User: The target is a thioredoxin family protein from Aliamphritea, and the binder is a small designed protein.
Target sequence: MKLRLLPLITLLTGTMISLLSWAQPAQKLALSPIGQSTEATATAENALPELLNLQQDAQIAGDRFALILVSQPDCQYCELITREILQPMQLSGKYDKKLLFRKLTIFDGSKTIIDFNGDPVDATAFASRYNSAFTPTLLFVDPNDGKVLTDKMVGINTVDLYGFYVDRAVNKARKALRYKLLASN
Starting binder: DIDDELDYEFEKLMKKLKKSPKAYAIAQEIYDNLKNDDDDVDDDDKESYRKFKKRALKKLKKLLKENQ

Structure prediction before any mutation:
């Protein structure tokens, strides 16, 4: 009686273990969240990496500055410059050694980011520190301390020249960061 | 001085654009980007700047014609 029940219990237990064992291959299939995030950011509004953590950005920046698009939900000109100018700039590879592209979304509930000092801050409050609650606005800052490297770009007057204005601002910000790094010794 | 002549011609243009706030803003933005240029750019940046300068000047001429 006990010996006959042992084989049946062993088969049921073995089946349950087998079910748990094949669930482990899903860990390989549950794969990189990074890949899913990349696909989710393929839309024009999501084409730029979101600004989430400035301390992390500072750690990976090296000698690059942060180009921050201040955006908001339903901002048609934010979508326009992302699709027509900023995403093409990012995808070109020309700026990969110069800057980090970041999108800061304001007026989107109580969205928070990690500030330069590691404290959480409201995204809209962060933009207000730069007097930049108007969208679109481009900020050019040192990710280590938030120092402004060149004048912000507020709004859009001329779409067909905007890409040249951005490239000019990038060159000025790059020069200012190099000078700042040399002077900080 | 050539820079003084450019400033004078630009001020004449801006006076003509006073009644056209959008054209005024476009012209002011172009001038600010031309005026603040430095010679410290890479060779690749020199070509981009040359293209910008050419397109910017064409845009200013168009604004002048449209607002005479």
């Amino acid at each position: 009686m006990k010996l006959r029940l042992l084989p049946l219990i062993t088969l049921l237990t073995g089946t349950m273990i087998s079910l748990l064992s094949w669930a482990q291959p899903a860990q390989k299939l549950a794969l990189s969240p990074i890949g899913q995030s990349t696909e989710a950011t393929a839309t024009a509004e999501n084409a730029l990496p979101e600004l989430l953590n400035l301390q992390q950005d500072a750690q990976i920046a090296g000698d690059r500055f942060a180009l921050i698009l201040v955006s908001q939900p339903d901002c048609q000109y934010c979508e326009l410059i992302t699709r027509e100018i900023l995403q093409p700039m990012q995808l070109s590879g020309k700026y990969d050694k110069k800057l980090l592209f970041r999108k800061l979304t304001i007026f989107d509930g109580s969205k928070t980011i990690i500030d330069f000092n590691g404290d959480p801050v409201d995204a809209t409050a962060f933009a207000s520190r730069y007097n930049s609650a108007f969208t679109p606005t481009l900020l050019f800052v040192d990710p280590n301390d938030g120092k402004v490297l060149t004048d912000k770009m507020v709004g859009i007057n001329t779409v067909d020249l905007y890409g040249f204005y951005v490239d000019r601002a990038v060159n000025k910000a790059r020069k200012a960061l190099r000078y700042k790094l040399l002077a900080s010794n | 001085d050539i820079d003084d002549e450019l400033d004078y011609e630009f001020e004449k243009l801006m006076k003509k654009l006073k009644k056209s706030p959008k054209a005024y803003a476009i012209a002011q933005e172009i001038y600010d980007n031309l005026k603040n240029d430095d010679d410290d750019v890479d060779d690749d940046d020199k070509e981009s700047y040359r293209k910008f300068k050419k397109r910017a000047l064409k845009k200013l001429k168009k604004l002048l014609k449209e607002n005479q």
Every effect on binding discussed here comes from a computed score of the interface, and none has been measured in an experiment. First variant: N36D/D37G, at the end of the binder's helix 2 and in the loop after it. What happens?

Advisor: Predicted binding is improved, so both mutations are carried forward. N36 hardly met the target's R168 and K172, whereas D36 forms salt bridges with both. D37 had its own salt bridge with R168; G37 still holds that residue, now through a backbone hydrogen bond. Probably an acid at 36 suits this basic patch, though the two changes are not tested apart.

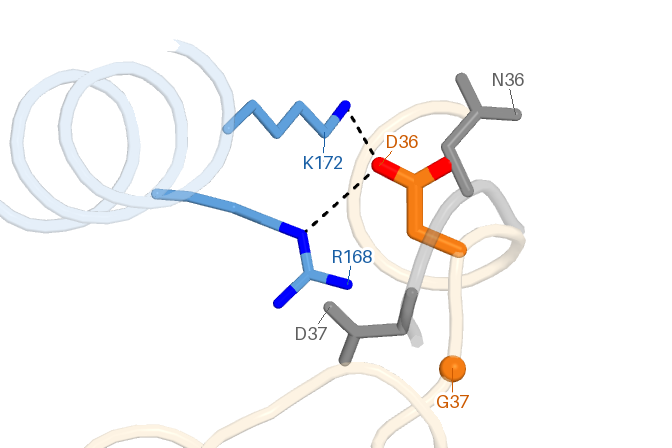
Close-up of N36D/D37G beside the target's R168 and K172, with the old side chains gray, the new ones orange and the target's residues blue. Dashes in these pictures mark polar contacts in a single prediction; only those that persist from model to model count as bonds in the text.

User: Next is D45R/F52E, both in helix 3. D45 sits near the target's D167, a like charge. Does reversing it help?

Advisor: Not in this pairing: predicted binding is sharply reduced, and the binder is no longer placed with confidence. The working design stays as it was. In it, F52 lies against the target's L161, F164 and Y165. A charged glutamate is a poor match for that greasy, aromatic surface, which may outweigh anything R45 offers.

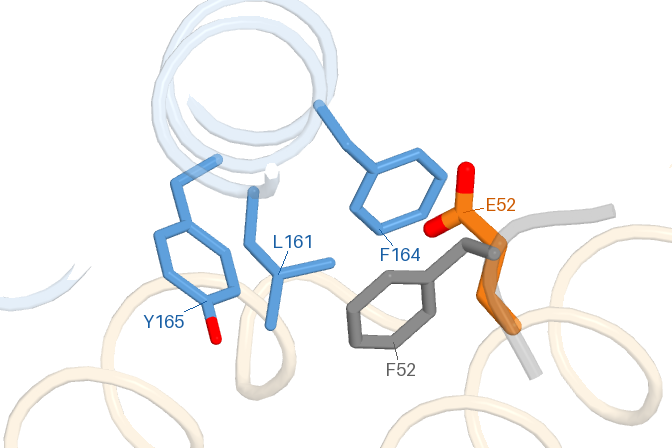
Close-up of F52E, laid onto the earlier design's pose, with the target's L161, F164 and Y165.

User: What if position 52 stays hydrophobic? Take E29T/F52L, with E29 in helix 2.

Advisor: Predicted binding is again much reduced, with no reliable placement, and the variant is dropped. E29 hydrogen-bonds to the target's N157 and also touches Y165; threonine is shorter and uncharged. Leucine keeps F52's greasy character but loses its aromatic ring. Either loss could matter, and this pair can't say which does.

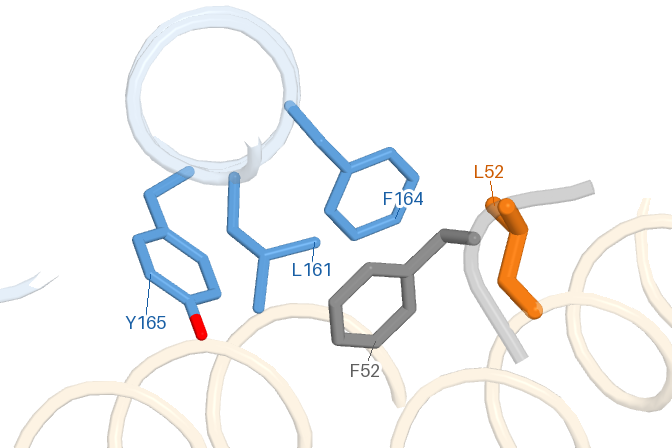
Close-up of F52L, laid onto the earlier design's pose, with the target's L161, F164 and Y165.

User: Now I30M/Y49I. I30 is in helix 2 and packs against the target's L161; Y49 is in helix 3 and packs against F164.

Advisor: This one falls far behind the working design in predicted binding, and the interface is not confidently modelled. Both replacements are still hydrophobic, so polarity is not the problem. A change of shape at 30, or the loss of the ring at 49, might be, but the contacts don't settle it.

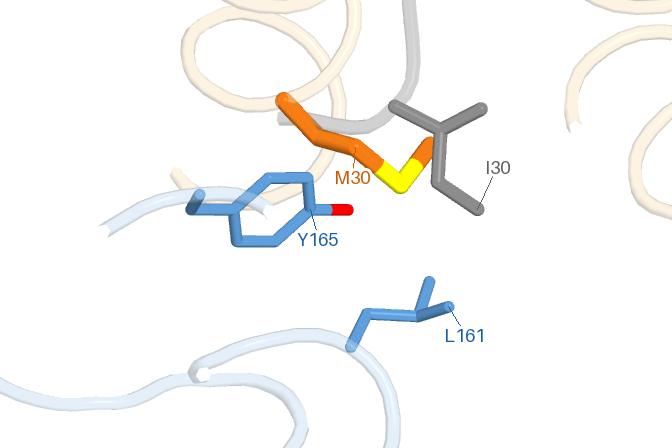
Close-up of I30M, laid onto the earlier design's pose, with the target's L161 and Y165.

User: Consider E29Q/D36V, both in helix 2. One is a gentle swap; the other touches the new acid.

Advisor: Predicted binding is strongly reduced, so D36 and E29 both stay. D36 has salt bridges with the target's R168 and K172, and valine has no charge with which to make them. That is a likely contributor. Glutamine could still hydrogen-bond to N157, but without a confident placement its own effect remains unknown.

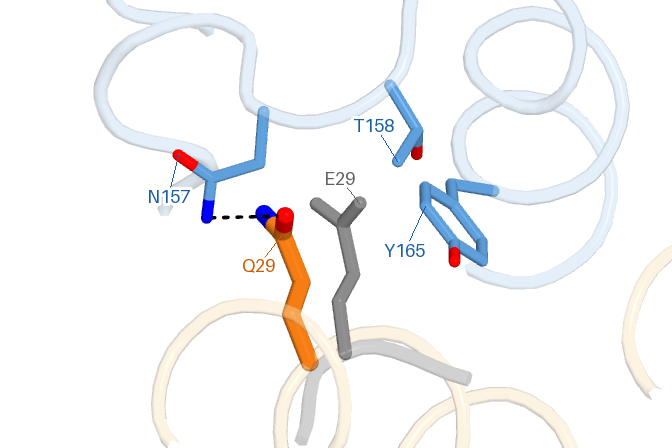
Close-up of E29Q with the target's N157, T158 and Y165.

User: Then V41L/S48N: V41 is in the loop between the helices, and S48 is in helix 3. Neither does much in the working design.

Advisor: Predicted binding is greatly improved, and both mutations join the working design. V41 only brushed the target's R168, while the longer L41 packs against N171. N48 makes slight contact with F164, as S48 did, and now with D167 too. The binder also shifts: K51 gains F164, R55 gains L161, and F52 trades L161 for R168. The larger side chain at 41 plausibly helps, but the shift and the paired change blur the credit.

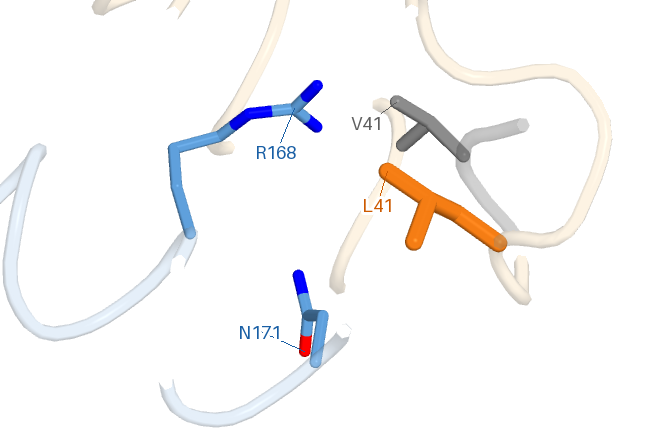
Close-up of V41L with the target's R168 and N171.

User: On that new working design, G37A/K59V changes the loop glycine and a lysine in helix 3.

Advisor: Predicted binding is much reduced, and the variant is set aside. K59 had a salt bridge with the target's D160; V59 touches T158 and L161 instead, and being uncharged it can't replace that bridge. A37 rests against R168 but loses G37's backbone hydrogen bond to it. The binder moves as well, costing D45 its salt bridge with K98 and L41 its contact with N171. D36 regains a salt bridge with R168, evidently not enough to compensate.

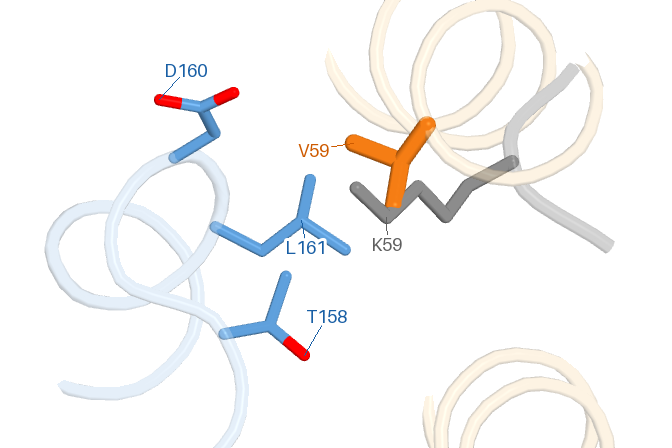
Close-up of K59V with the target's T158, D160 and L161.

User: What about E29K/D45N? D45 now bridges to the target's K98, though D167 is still close by.

Advisor: Predicted binding drops heavily, with no trustworthy placement, so neither mutation is kept. Asparagine would ease the clash of charges with D167, but it also gives up the salt bridge with K98. At 29, lysine reverses the charge of a residue that hydrogen-bonds to N157. The pair leaves the blame unassigned.

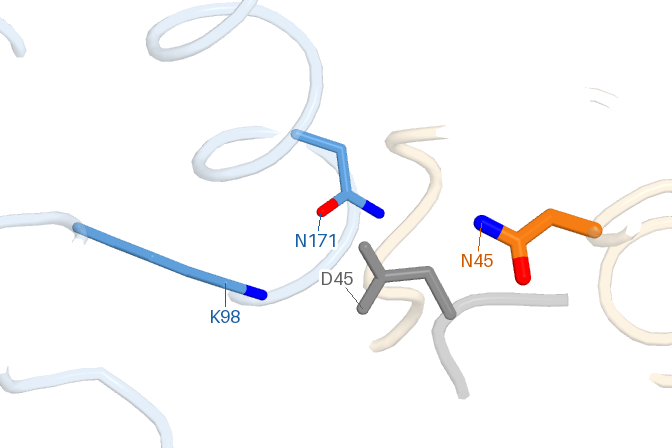
Close-up of D45N, laid onto the earlier design's pose, with the target's K98 and N171.

User: G37D/D45R puts an acid near the target's R168 and a base near D167. Do the opposite charges pay off?

Advisor: They do pair up, yet predicted binding is far lower and the working design stands. D37 forms a salt bridge with R168, and R45 forms one with D167 while packing against N171. In exchange, the bridge between D45 and K98 disappears, L41 leaves N171, and R55 leaves L161 as the binder shifts. One likely cost is that R45 carries the same charge as K98. New salt bridges alone are no guarantee of a better interface.

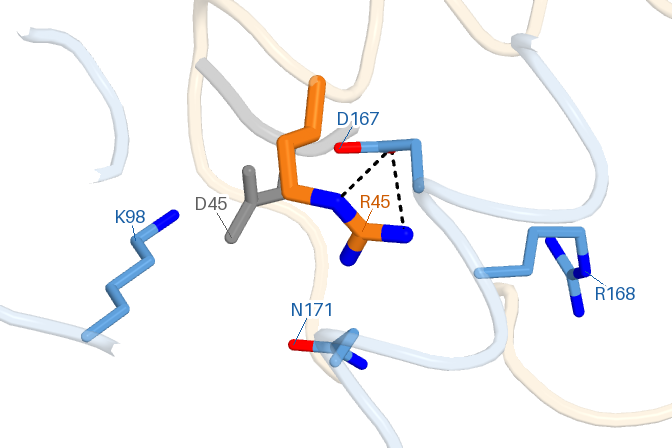
Close-up of D45R with the target's K98, D167, R168 and N171.

User: Leucine returns at 52 in N48H/F52L, both in helix 3. Does it fare differently in this background?

Advisor: No, predicted binding is severely reduced and the placement is lost. F52 now packs against the target's F164, Y165 and R168, and leucine again lacks the aromatic ring. N48 has only light contact with F164 and D167, so little in the contacts points to histidine as the cause, though it isn't cleared either.

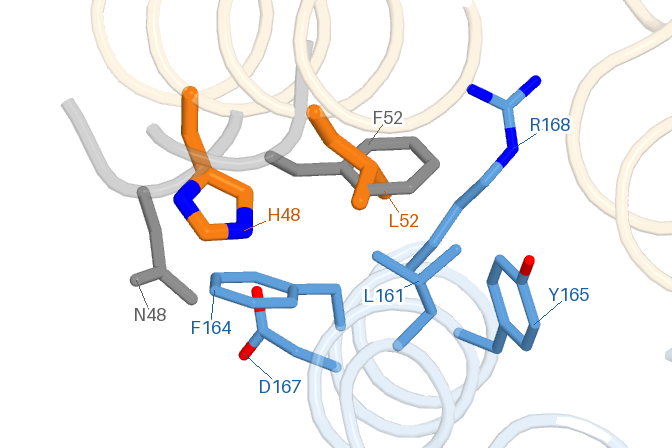
Close-up of N48H/F52L with the target's L161, F164, Y165, D167 and R168.

User: Next, I26N/N48F: a polar residue replaces a greasy one in helix 2, and the reverse happens in helix 3.

Advisor: Predicted binding is far worse than the working design's, so I26 and N48 remain. I26 lightly touches the target's N157, T158 and Y165, and N48 meets F164 and D167 just as lightly. Phenylalanine offers nothing polar to D167, which may count against it. Still, such slight contacts don't explain so large a fall.

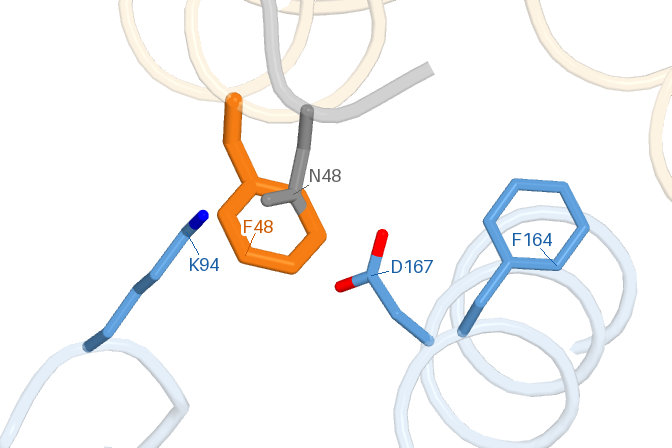
Close-up of N48F with the target's K94, F164 and D167.

User: And G37A/R55Q? R55 is in helix 3, against the target's L161 and F164.

Advisor: Predicted binding is markedly reduced, with no confident interface, and both original residues stay. Glutamine is shorter than arginine and uncharged, so it may cover L161 and F164 less well. Alanine at 37 also featured in the failed G37A/K59V, but it has never been tried alone, so its share is uncertain.

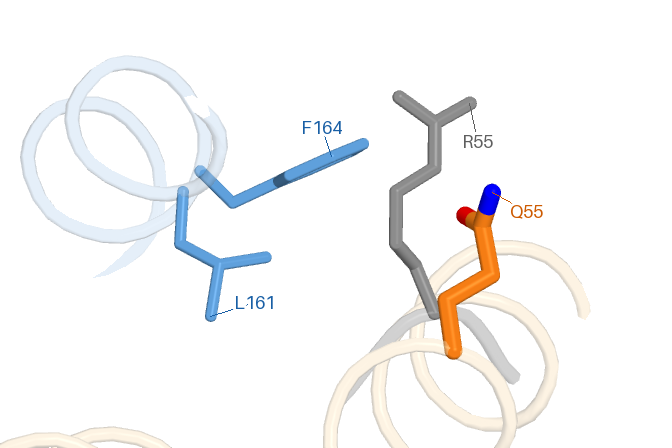
Close-up of R55Q, laid onto the earlier design's pose, with the target's L161 and F164.

User: Try N33L/F52Y. The aromatic ring survives at 52, and N33 in helix 2 becomes greasy.

Advisor: Even so, predicted binding is greatly reduced, and the variant is rejected. Tyrosine adds a polar hydroxyl where F52 packs against the target's F164, Y165 and R168, which may be unwelcome. N33 packs against Y165 and gives R168 a backbone hydrogen bond; leucine keeps a backbone but loses the polar side chain. Either change could be responsible.

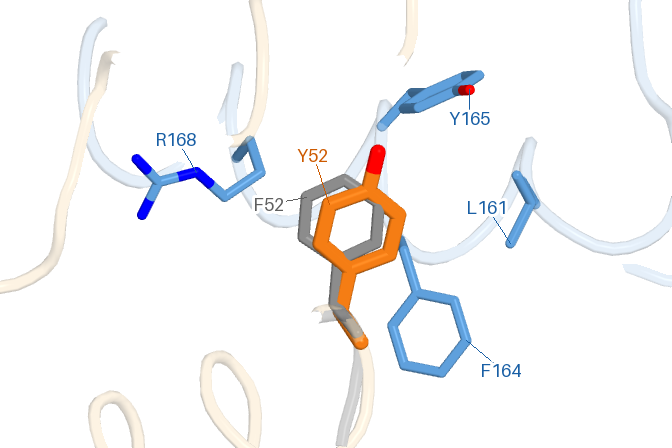
Close-up of F52Y, laid onto the earlier design's pose, with the target's L161, F164, Y165 and R168.

User: E29Q comes back, this time with a small polar residue in helix 3: E29Q/D45S.

Advisor: Predicted binding is improved, and both mutations are carried forward. Q29 keeps the hydrogen bond to the target's N157 and the contact with Y165. S45 gives up the salt bridge with K98 but hydrogen-bonds to D167 and N171, and removing a negative charge beside D167 probably helps. After a shift, N33 gains F164 and a side-chain hydrogen bond to R168, while Y49 and F52 lose contact with R168. Glutamine at 29 is evidently tolerable here, whatever sank E29Q/D36V.

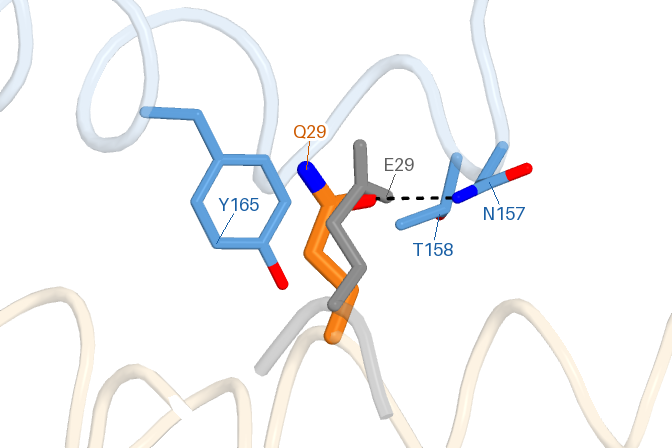
Close-up of E29Q with the target's N157, T158 and Y165.

User: D36M/R55L replaces two charged residues, which now only graze the target's R168 and K172, and D160 and L161.

Advisor: Predicted binding is nevertheless much reduced, and the working design is unchanged. Both mutations discard a charge that could favor oppositely charged neighbors, D36 near R168 and K172, R55 near D160. With contacts this light, that is only a partial explanation.

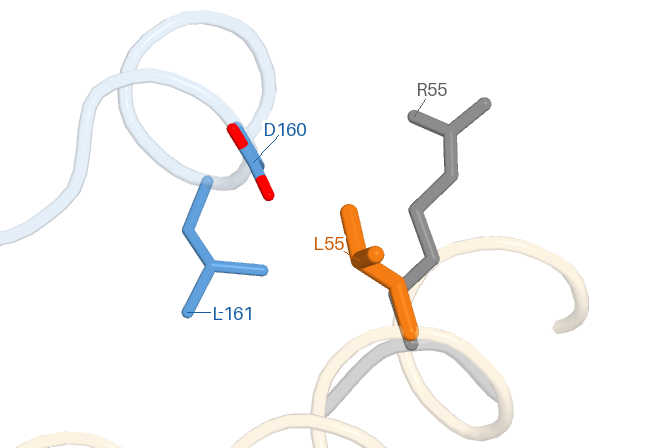
Close-up of R55L with the target's D160 and L161.

User: Last, Q29F/K59Y puts an aromatic residue in each helix.

Advisor: Predicted binding is heavily reduced, and the placement is no longer confident. Phenylalanine can't supply Q29's side-chain hydrogen bond to the target's N157, and tyrosine lacks the positive charge that K59 uses to bridge to D160. Both losses fit the result, but they can't be separated.

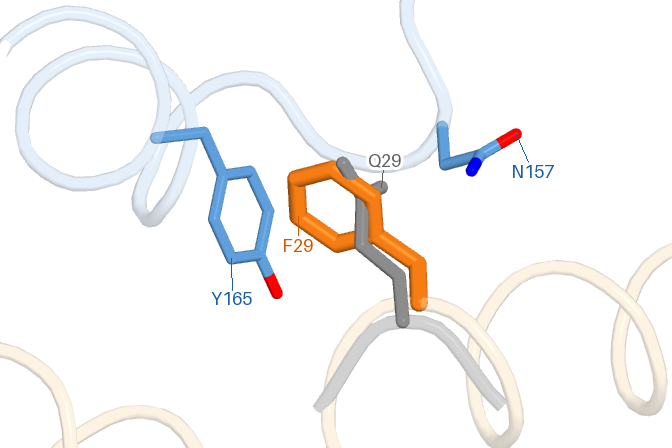
Close-up of Q29F, laid onto the earlier design's pose, with the target's N157 and Y165.

User: So which design comes out best?

Advisor: The one from E29Q/D45S, which also carries N36D/D37G and V41L/S48N. Its predicted binding is far better than the starting design's.
Best design: DIDDELDYEFEKLMKKLKKSPKAYAIAQQIYDNLKDGDDDLDDDSKENYRKFKKRALKKLKKLLKENQ

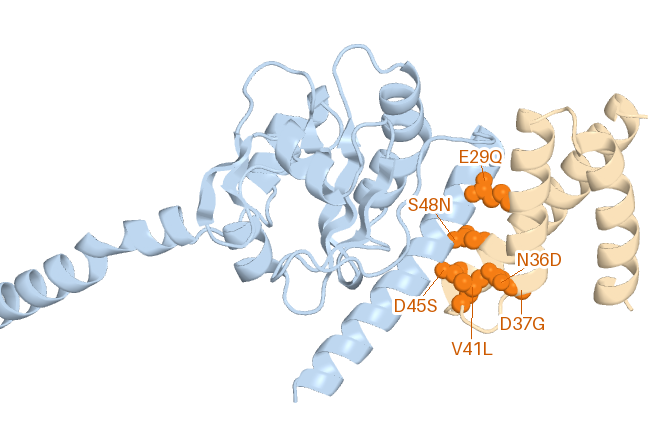
The whole final complex, with the target pale blue, the binder pale orange and the side chains that differ from the start as orange spheres.

User: What does this target want from a binder?

Advisor: The predictions favor a greasy center with matched polar contacts around it. F52 packs against the target's L161, F164 and Y165, and E, L and Y all fail there, though always alongside another mutation. I30 and Y49 support it on L161 and F164, and L41 reaches F164, R168 and N171.

Around that center, position 29 needs a side chain that hydrogen-bonds to N157: E and Q serve, while variants with T, K or F fail. N33 and the backbone of G37 hold R168. K59 should stay positive for D160, and D40 and D42 pair with K175 and K98. At 45, serine does best, meeting D167 and N171; variants with R or N fail. An acid at 36 is favored over V or M, although its contacts in the best design are slight.

What to avoid is charge or added polarity at 52, lost charge at 59, and bulky or greasy swaps at polar contact points such as 29. Since every variant changes two positions, these are leanings rather than proven rules for single residues.